# Reshaping a nanobody against a DUF2794 protein

Our target is a DUF2794 domain-containing protein from Alphaproteobacteria: MKNINTISHKNINKSNLYFTRKEFSKILNYYSLGVAKGNWRDYSINFTKYEAYFHFYKNTSEKPSISIIKNKSKKNNFRVYYGFREPLFSNKLENLFSYINRKNIRLIKR

Our starting nanobody, numbered sequentially along its chain, is: QVQLQESGGGLVQAGGSLRLSCAASGSISDFDLLGWYRQAPGKQRELVAVIVGENISYADSVKGRFTISRDNAKNTVYLQMDSLRPEDTAVYYCNALRYGYVLEEYWGQGTQVTVSS

Predicted structure:
């Protein structure tokens, strides 16, 4: 019998890099708005010693459609990958969201 | 710390309704995300409905037919499913995420929904 009352606590390695609560809330809210628009349907979150990841997935498990990554840099500590494109770096998450929005609009027009 | 248990699944004819419940063993009032996912045989898991803060979002395939809600007093999340279609057949999982002192991610065991034509 398979009973998945699953508890997953991803953290409590003090050497890992994490999103702040404010950063996490911004990304999560942006994710949920994209669900309403049909842009993506799933997510994954991962933390390592050097980087924190928040991935959005369309309808496949192979590759994320969006990857938002925080690093330890003092400048431009966030970056976003839109598919296989070169990443955009910024010190503000809002700039990453604006970038994604612009790319989505251009795809719809074509 | 928190356990999620789904109920309310079953067999229903197309056009029918079901209400799924996800009972939590603890408070859900401070969760950052409460949601329902589904997975049909041979398909990838997909989001159905999600509550993030005060925002509610639905997958396009269920918009207008499904309603997610929460009752914090009963520590329960609901999925009201109306106008069911055979393509809604899947195992439905409830999911909760809390990002406080640690990241807490919870999944229920799933409940089977089968919609016959």
């Amino acid at each position: 019998m398979k009973n998945i009352n699953t508890i997953s606590h991803k953290n409590i390695n003090k050497s890992n890099l994490y999103f702040t609560r404010k950063e996490f809330s911004k990304i999560l809210n942006y994710y949920s708005l994209g669900v309403a628009k049909g842009n993506w349907r799933d997510y994954s979150i991962n933390f390592t010693k050097y980087e924190a990841y928040f991935h959005f997935y369309k309808n496949t498990s192979e590759k994320p459609s969006i990857s938002i990554i925080k690093n330890k840099s003092k400048k431009n500590n966030f970056r976003v990958y839109y598919g296989f494109r070169e990443p955009l770096f910024s010190n503000k998450l809002e700039n990453l969201f604006s970038y994604i929005n612009r790319k989505n609009i251009r795809l719809i027009k074509r | 710390q928190v356990q999620l248990q789904e109920s309310g699944g079953g067999l229903v004819q197309a056009g029918g309704s079901l209400r799924l419940s996800c009972a939590a063993s603890g408070s859900i009032s401070d969760f950052d995300l409460l949601g329902w996912y589904r997975q049909a045989p041979g398909k990838q898991r997909e989001l159905v409905a999600v509550i993030v803060g005060e925002n509610i979002s639905y997958a396009d395939s269920v918009k207008g037919r499904f309603t997610i809600s929460r009752d914090n007093a009963k520590n329960t999340v609901y999925l009201q499913m109306d106008s069911l279609r055979p393509e809604d057949t899947a195992v439905y999982y409830c999911n909760a995420l809390r990002y406080g002192y640690v990241l807490e991610e919870y999944w229920g065991q799933g409940t089977q929904v089968t919609v016959s034509s």

Every structure here is predicted, and every binding outcome is computed from those structures rather than measured.

## The CDR3 loop

We begin with L103V. The binder's Leu103, in CDR3, rests against the target's Lys10, Phe24, Ile45 and Phe47. In the L103V variant, predicted recognition of the target is poorer, so the starting design remains our parent sequence, the one we build on. No reliable bound arrangement emerges. Perhaps, as this particular loop sits, the shorter valine cannot cover that largely hydrophobic patch.

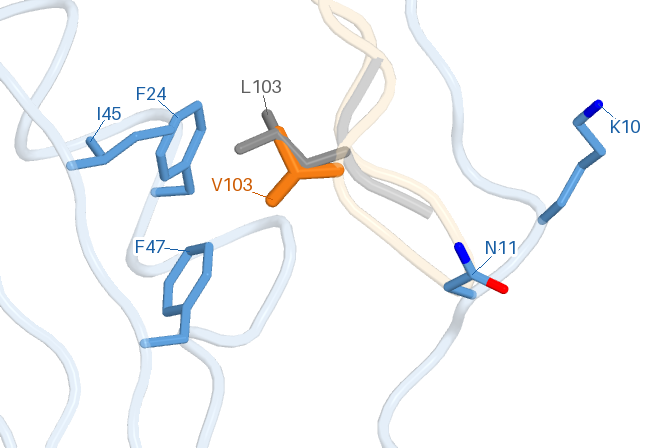
Here is L103V, with the old side chain gray, the new one orange, and target residues including Phe24, Ile45 and Phe47 blue. The close-ups each come from a single predicted structure, whose polar contacts are dashed; the text follows the consensus of the predictions, so the two can differ.

Round two is Y101G, replacing a CDR3 tyrosine that has no consistent contact with the target. Basically, Y101G pushes predicted binding upward, and it enters the parent sequence. Gly101 only grazes the target's Tyr18, while the binder's Asp32 loses its contact with target Phe24. That hardly explains a gain, but glycine may let the loop bend more comfortably.

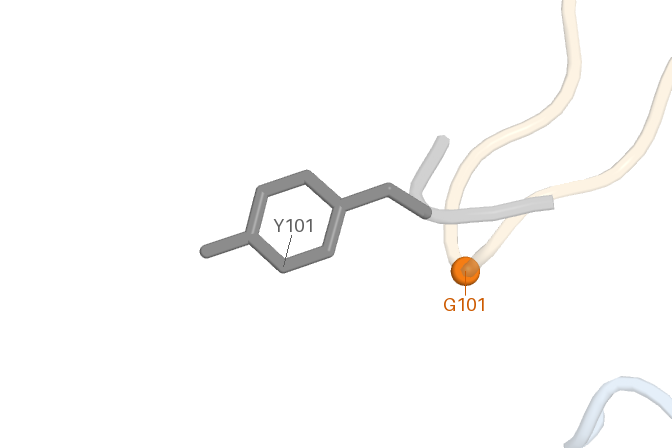
This is Y101G, with the old binder laid onto the new pose.

Next comes E105Q. The binder's Glu105 hydrogen-bonds to the target's Tyr43, and glutamine keeps its shape while removing its charge. Predicted binding with E105Q holds, and the parent sequence stays as it is. Gln105 makes the same hydrogen bond, which suggests that the negative charge is dispensable.

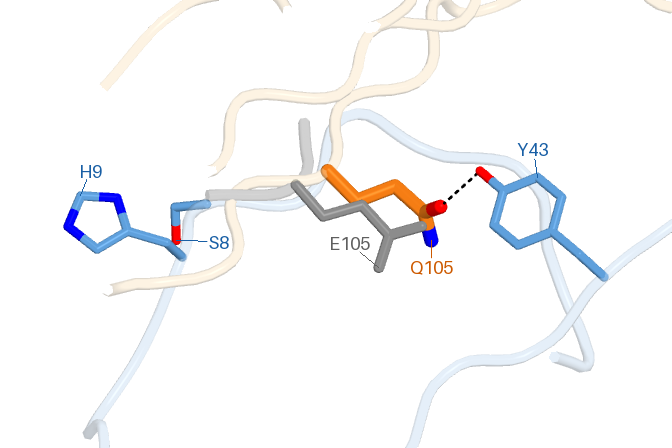
E105Q appears with the target's Ser8, His9 and Tyr43.

With L103R, we return to the leucine lying against the target's Phe24, Ile45 and Phe47. The L103R variant shows reduced binding in the prediction, and we set it aside. Its placement on the target is uncertain. A long, charged arginine is probably a poor partner for those nonpolar side chains.

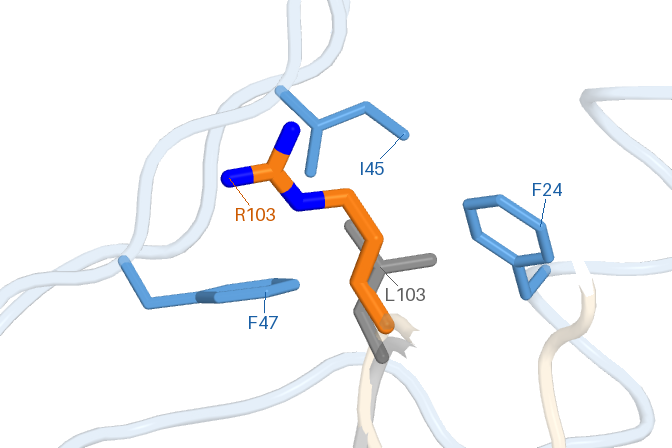
L103R appears beside the target's Phe24, Ile45 and Phe47.

Now take Y99E. The binder's Tyr99 lies against the target's Phe19, Thr20, Arg21 and Phe24. It also hydrogen-bonds to the backbone of Phe19 and, through its own backbone, to Arg21. Benchmarked against the parent sequence, the Y99E variant ranks far lower for predicted binding. No dependable complex is found, plausibly because glutamate takes away a broad aromatic surface and puts a charge among phenylalanines.

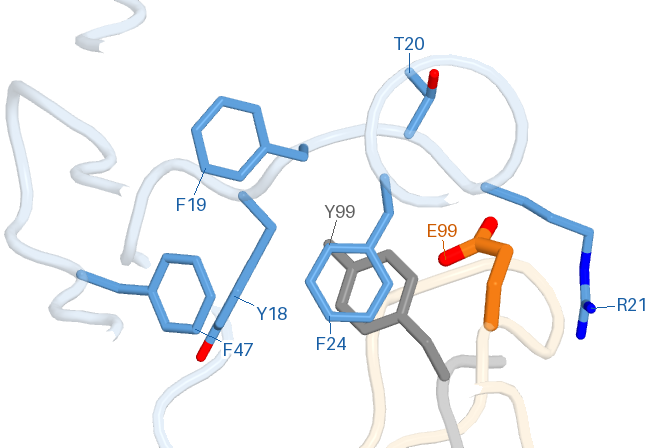
We see Y99E with target residues including Phe19, Thr20, Arg21 and Phe24.

## CDR2 and its neighbouring loops

Round six brings S57M, in CDR2. The binder's Ser57 hydrogen-bonds to the backbone of the target's Ser32 and touches its Val35 and Ala36. In the S57M variant, modelled recognition of the target is better, so the parent sequence becomes Y101G+S57M. Met57 lies along the target's helical Ser32 and Leu33, and the binder's framework Gln44 gains a hydrogen bond to target Arg41. A flexible, nonpolar side chain against the helix seems to outweigh the lost serine bond.

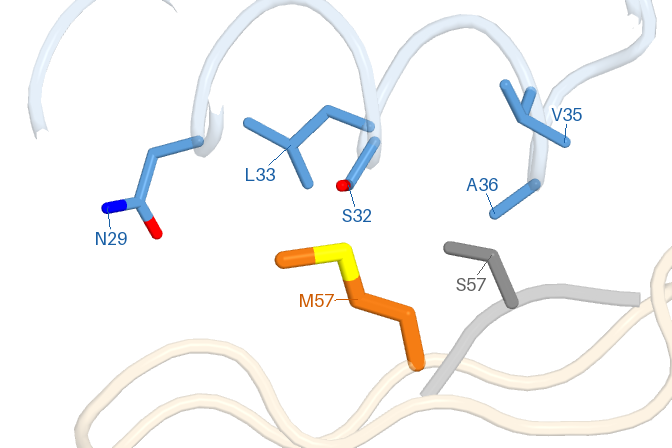
S57M is shown with the target's Asn29, Ser32, Leu33, Val35 and Ala36.

Back in CDR3, G101P replaces the glycine, which only brushes the target's Ile12, Tyr18 and Phe47. G101P pushes computed binding sharply downward, and glycine stays. The variant cannot be placed with confidence. Glycine gives a backbone the most freedom and proline the least, with tyrosine between them. The outcomes follow that order, so loop geometry is a likely explanation.

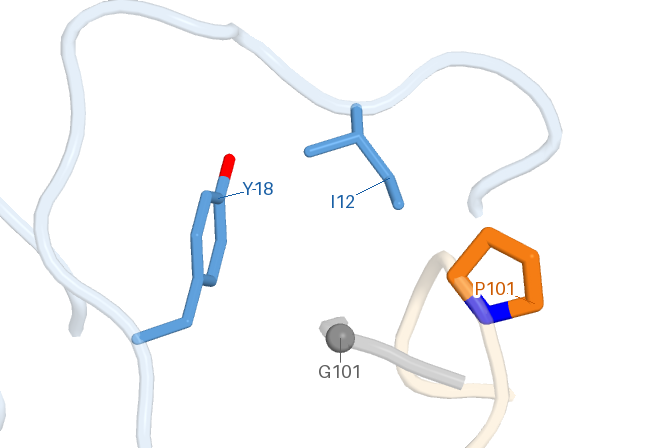
The G101P variant is laid onto the earlier design's pose, beside the target's Ile12 and Tyr18.

Our next replacement is Y58D, at a CDR2 tyrosine that skims the target's Ala36. Predicted binding with Y58D worsens. Asp58 makes only glancing contact with target Val35 and Ala36. Elsewhere, the binder's Glu46 gains a salt bridge to target Arg41 as Gln44 loses its hydrogen bond there, and the binder's Met57 reaches Ala36. These mixed changes offer no clear explanation.

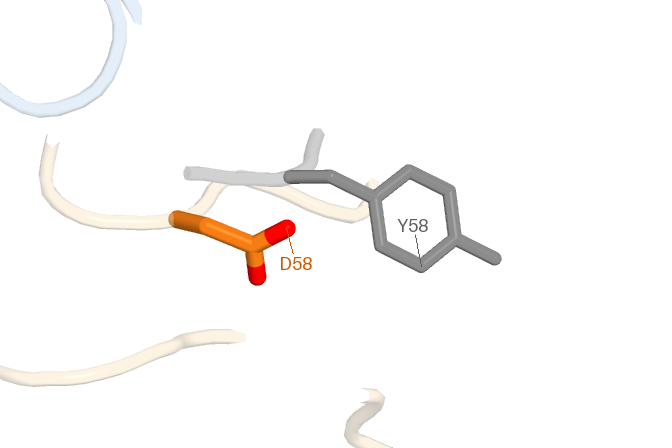
This is Y58D, with no target residue close enough to be drawn.

Staying in CDR2, consider N55D. The binder's Asn55 hydrogen-bonds to the target's Asn29. The N55D variant shows greatly reduced binding in the model. Yet Asp55 keeps that bond, and the binder's Asp30 adds a backbone hydrogen bond to target Arg21, so the contacts don't account for the loss. One possibility is that a charge is costly to shield from water here.

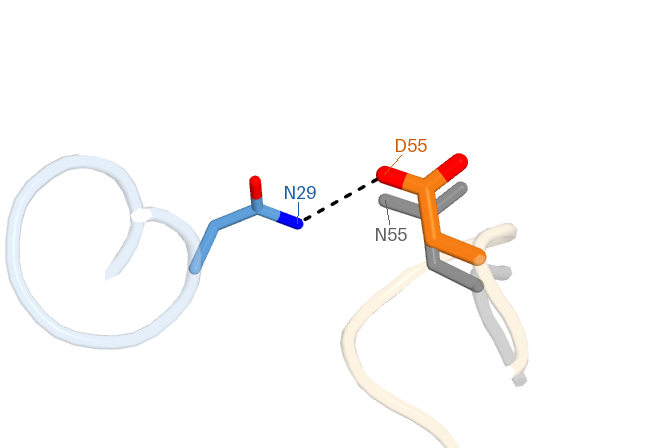
N55D appears with the target's Asn29.

Over in CDR1, D32E lengthens the binder's Asp32, which forms a salt bridge with the target's Arg21. Against the parent sequence, the D32E variant ranks lower for predicted binding. Glu32 keeps the bridge and also touches target Phe24. Added contact evidently need not help, and the longer side chain may have to adopt a less comfortable shape.

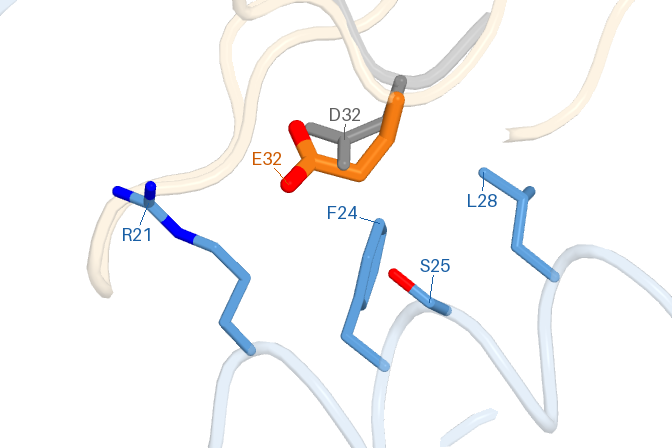
D32E is shown with the target's Arg21, Phe24, Ser25 and Leu28.

Round eleven is V52M. The binder's Val52, in CDR2, sits against Leu28 and Asn29 on the target's helix. In the V52M variant, predicted recognition is far poorer. No convincing bound structure results. We might infer that this snug spot suits a compact valine and lacks room for methionine.

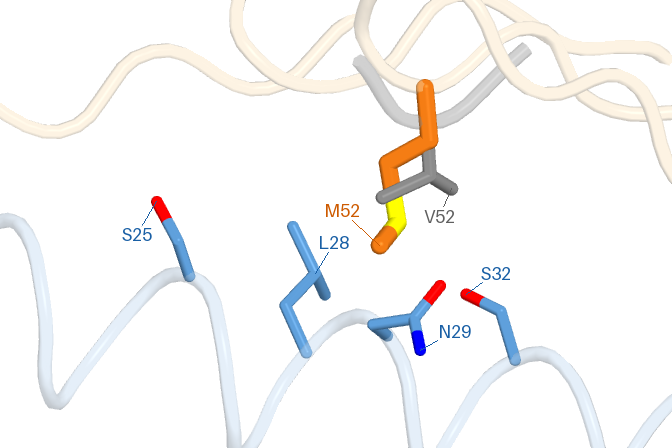
We see V52M beside the target's Ser25, Leu28, Asn29 and Ser32.

## CDR3 and CDR1, across strand and helix

Now E105S shortens the CDR3 glutamate that hydrogen-bonds to Tyr43, on a target strand. Basically, E105S pushes expected binding a long way down. The prediction settles on no trustworthy arrangement. Since glutamine serves here and serine does not, the position probably needs a polar group with enough reach to meet that tyrosine.

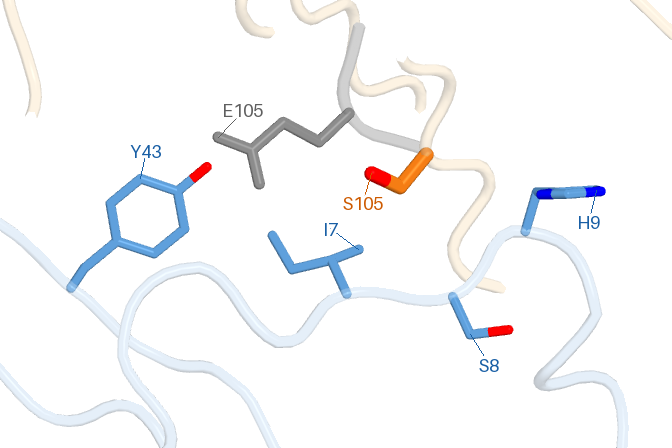
E105S appears with the target's Ile7, Ser8, His9 and Tyr43.

Then we have Y99T. In this parent sequence, the binder's Tyr99 touches the target's Phe19, Arg21, Phe24 and Phe47, with the same hydrogen bonds as before. Modelled binding with Y99T worsens greatly, and the binder's position becomes uncertain. Threonine is neutral, so charge alone cannot explain both losses at this site. The likelier common cause is the missing ring, with its far-reaching hydroxyl.

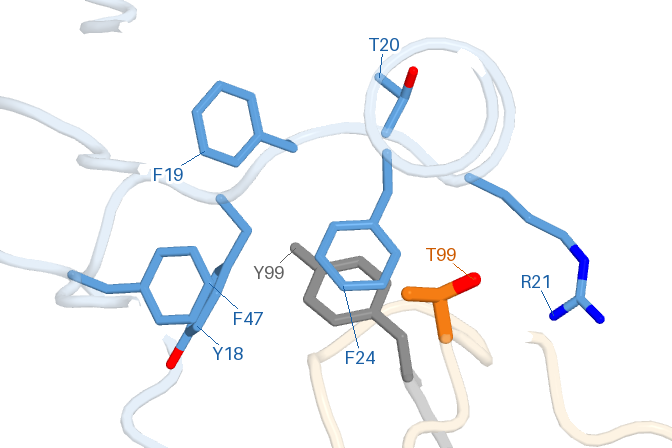
Y99T is shown among target residues including Phe19, Arg21, Phe24 and Phe47.

With D32Y, an aromatic ring replaces the CDR1 aspartate paired with the target's Arg21. The D32Y variant shows much weaker predicted binding, and there is no reliable complex to inspect. Tyrosine cannot form the salt bridge and adds bulk. Taken with D32E, this suggests that both short length and negative charge matter.

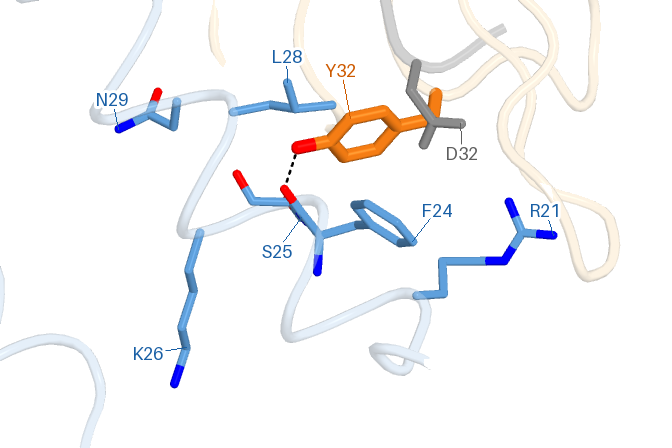
We see D32Y with target residues including Arg21, Phe24 and Leu28.

Round fifteen is E105Y, again at the binder's hydrogen-bond partner for target Tyr43. Benchmarked against the parent sequence, the E105Y variant ranks far lower for computed binding. Tyr105 gives up the bond and leans on the target's His9, while the binder's Leu97 gains contact with target Phe24. Length alone seems insufficient: the polar tip apparently has to land where glutamate or glutamine puts it.

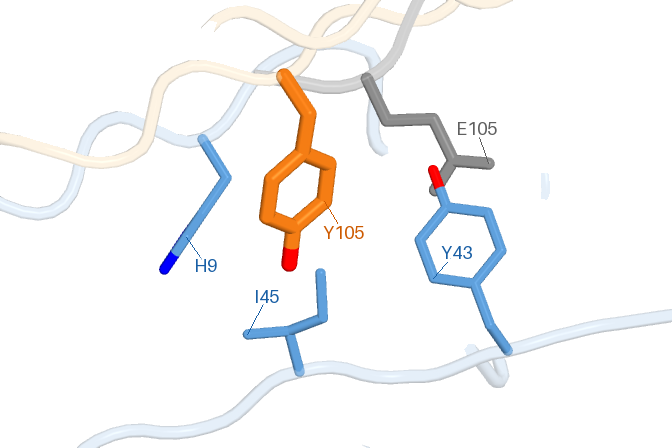
E105Y appears beside the target's His9, Tyr43 and Ile45.

Next is L103V, on the parent sequence carrying Y101G+S57M. Here the binder's Leu103 touches the target's Phe24 and Tyr43. In this variant, predicted recognition is far better, and the replacement is carried forward. Val103 nestles against target Phe24 and Ile45. The binder's Leu97 also meets Phe24, its Glu105 settles against Tyr43, and its framework Arg45 gains a backbone hydrogen bond to target Arg41.

Remember that this same replacement loses in round one. The intervening changes may have shifted the fit so that a smaller side chain lets its neighbours close in. We cannot tell whether Gly101, Met57 or both are responsible.

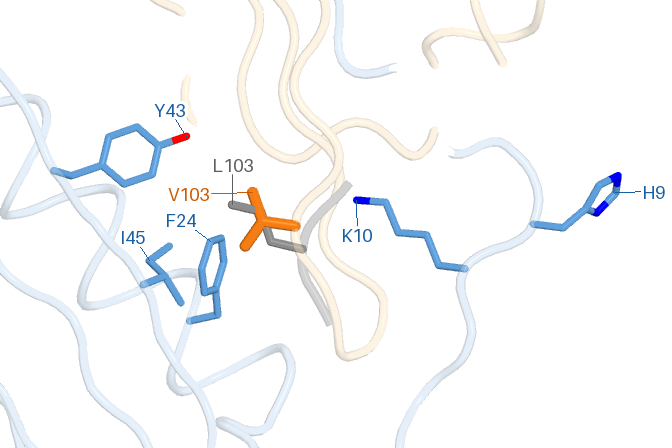
L103V is shown with the target's His9, Lys10, Phe24, Tyr43 and Ile45.

Now consider L33I, in CDR1, where the binder's Leu33 rests on the target's Leu28. L33I pushes predicted binding steeply downward, so leucine stays. Ile33 still touches Leu28, but the binder's Arg45 loses its backbone bond to target Arg41, its Val103 leaves target Phe24, and its Glu105 no longer lies against target Tyr43. Moving the side chain's branch toward the backbone may disturb how the whole binder sits.

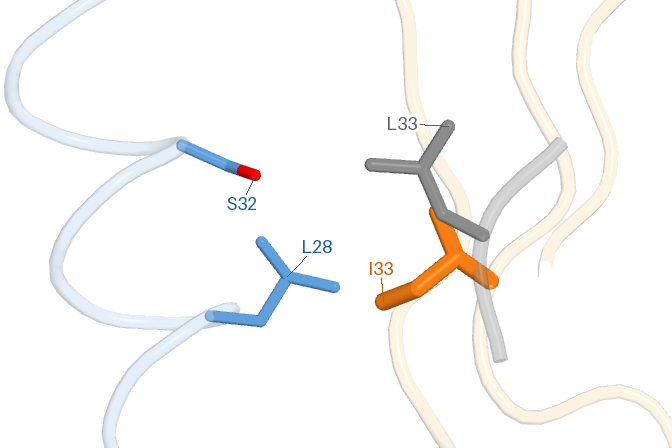
L33I appears with the target's Leu28 and Ser32.

## The interface as a whole

The best design overall is S57M+Y101G+L103V. Its interface is confidently modelled, and its predicted binding is far better than the starting design's.

Here is its sequence: QVQLQESGGGLVQAGGSLRLSCAASGSISDFDLLGWYRQAPGKQRELVAVIVGENIMYADSVKGRFTISRDNAKNTVYLQMDSLRPEDTAVYYCNALRYGGVVEEYWGQGTQVTVSS

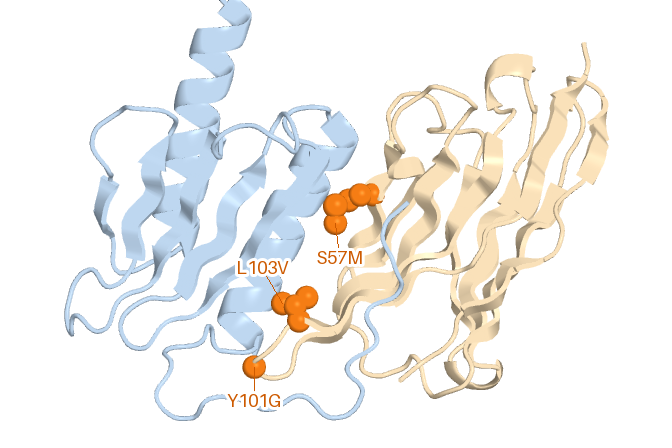
The whole final complex shows the target in pale blue, the binder in pale orange, and the side chains that differ from the start as orange spheres.

So what does this target want? In CDR3, the predictions favor nonpolar cover for the target's Phe19, Phe24, Ile45 and Phe47, supplied by the binder's Leu97, Tyr99 and Val103. The tyrosine also bonds to the target's backbone, and valine beats leucine only in the background with Gly101 and Met57. They favor flexible glycine at binder position 101, and glutamate or glutamine at 105 to reach target Tyr43.

Along the target's helix, they favor the binder's Leu33 and compact Val52 against target Leu28, neutral Asn55 opposite target Asn29, and Met57 over target Ser32 and Leu33. They also favor keeping the binder's Asp32 and Tyr58, although neither is a steady contact in the final model.

The predictions argue against a charge at binder positions 55, 58, 99 or 103, extra bulk at 32 or 52, isoleucine at 33 and proline at 101. They also disfavor losing the ring at 99, or putting a short or aromatic side chain at 105. Above all, they favor judging each replacement in the sequence that carries it, because the same change can lose in one parent sequence and win in another.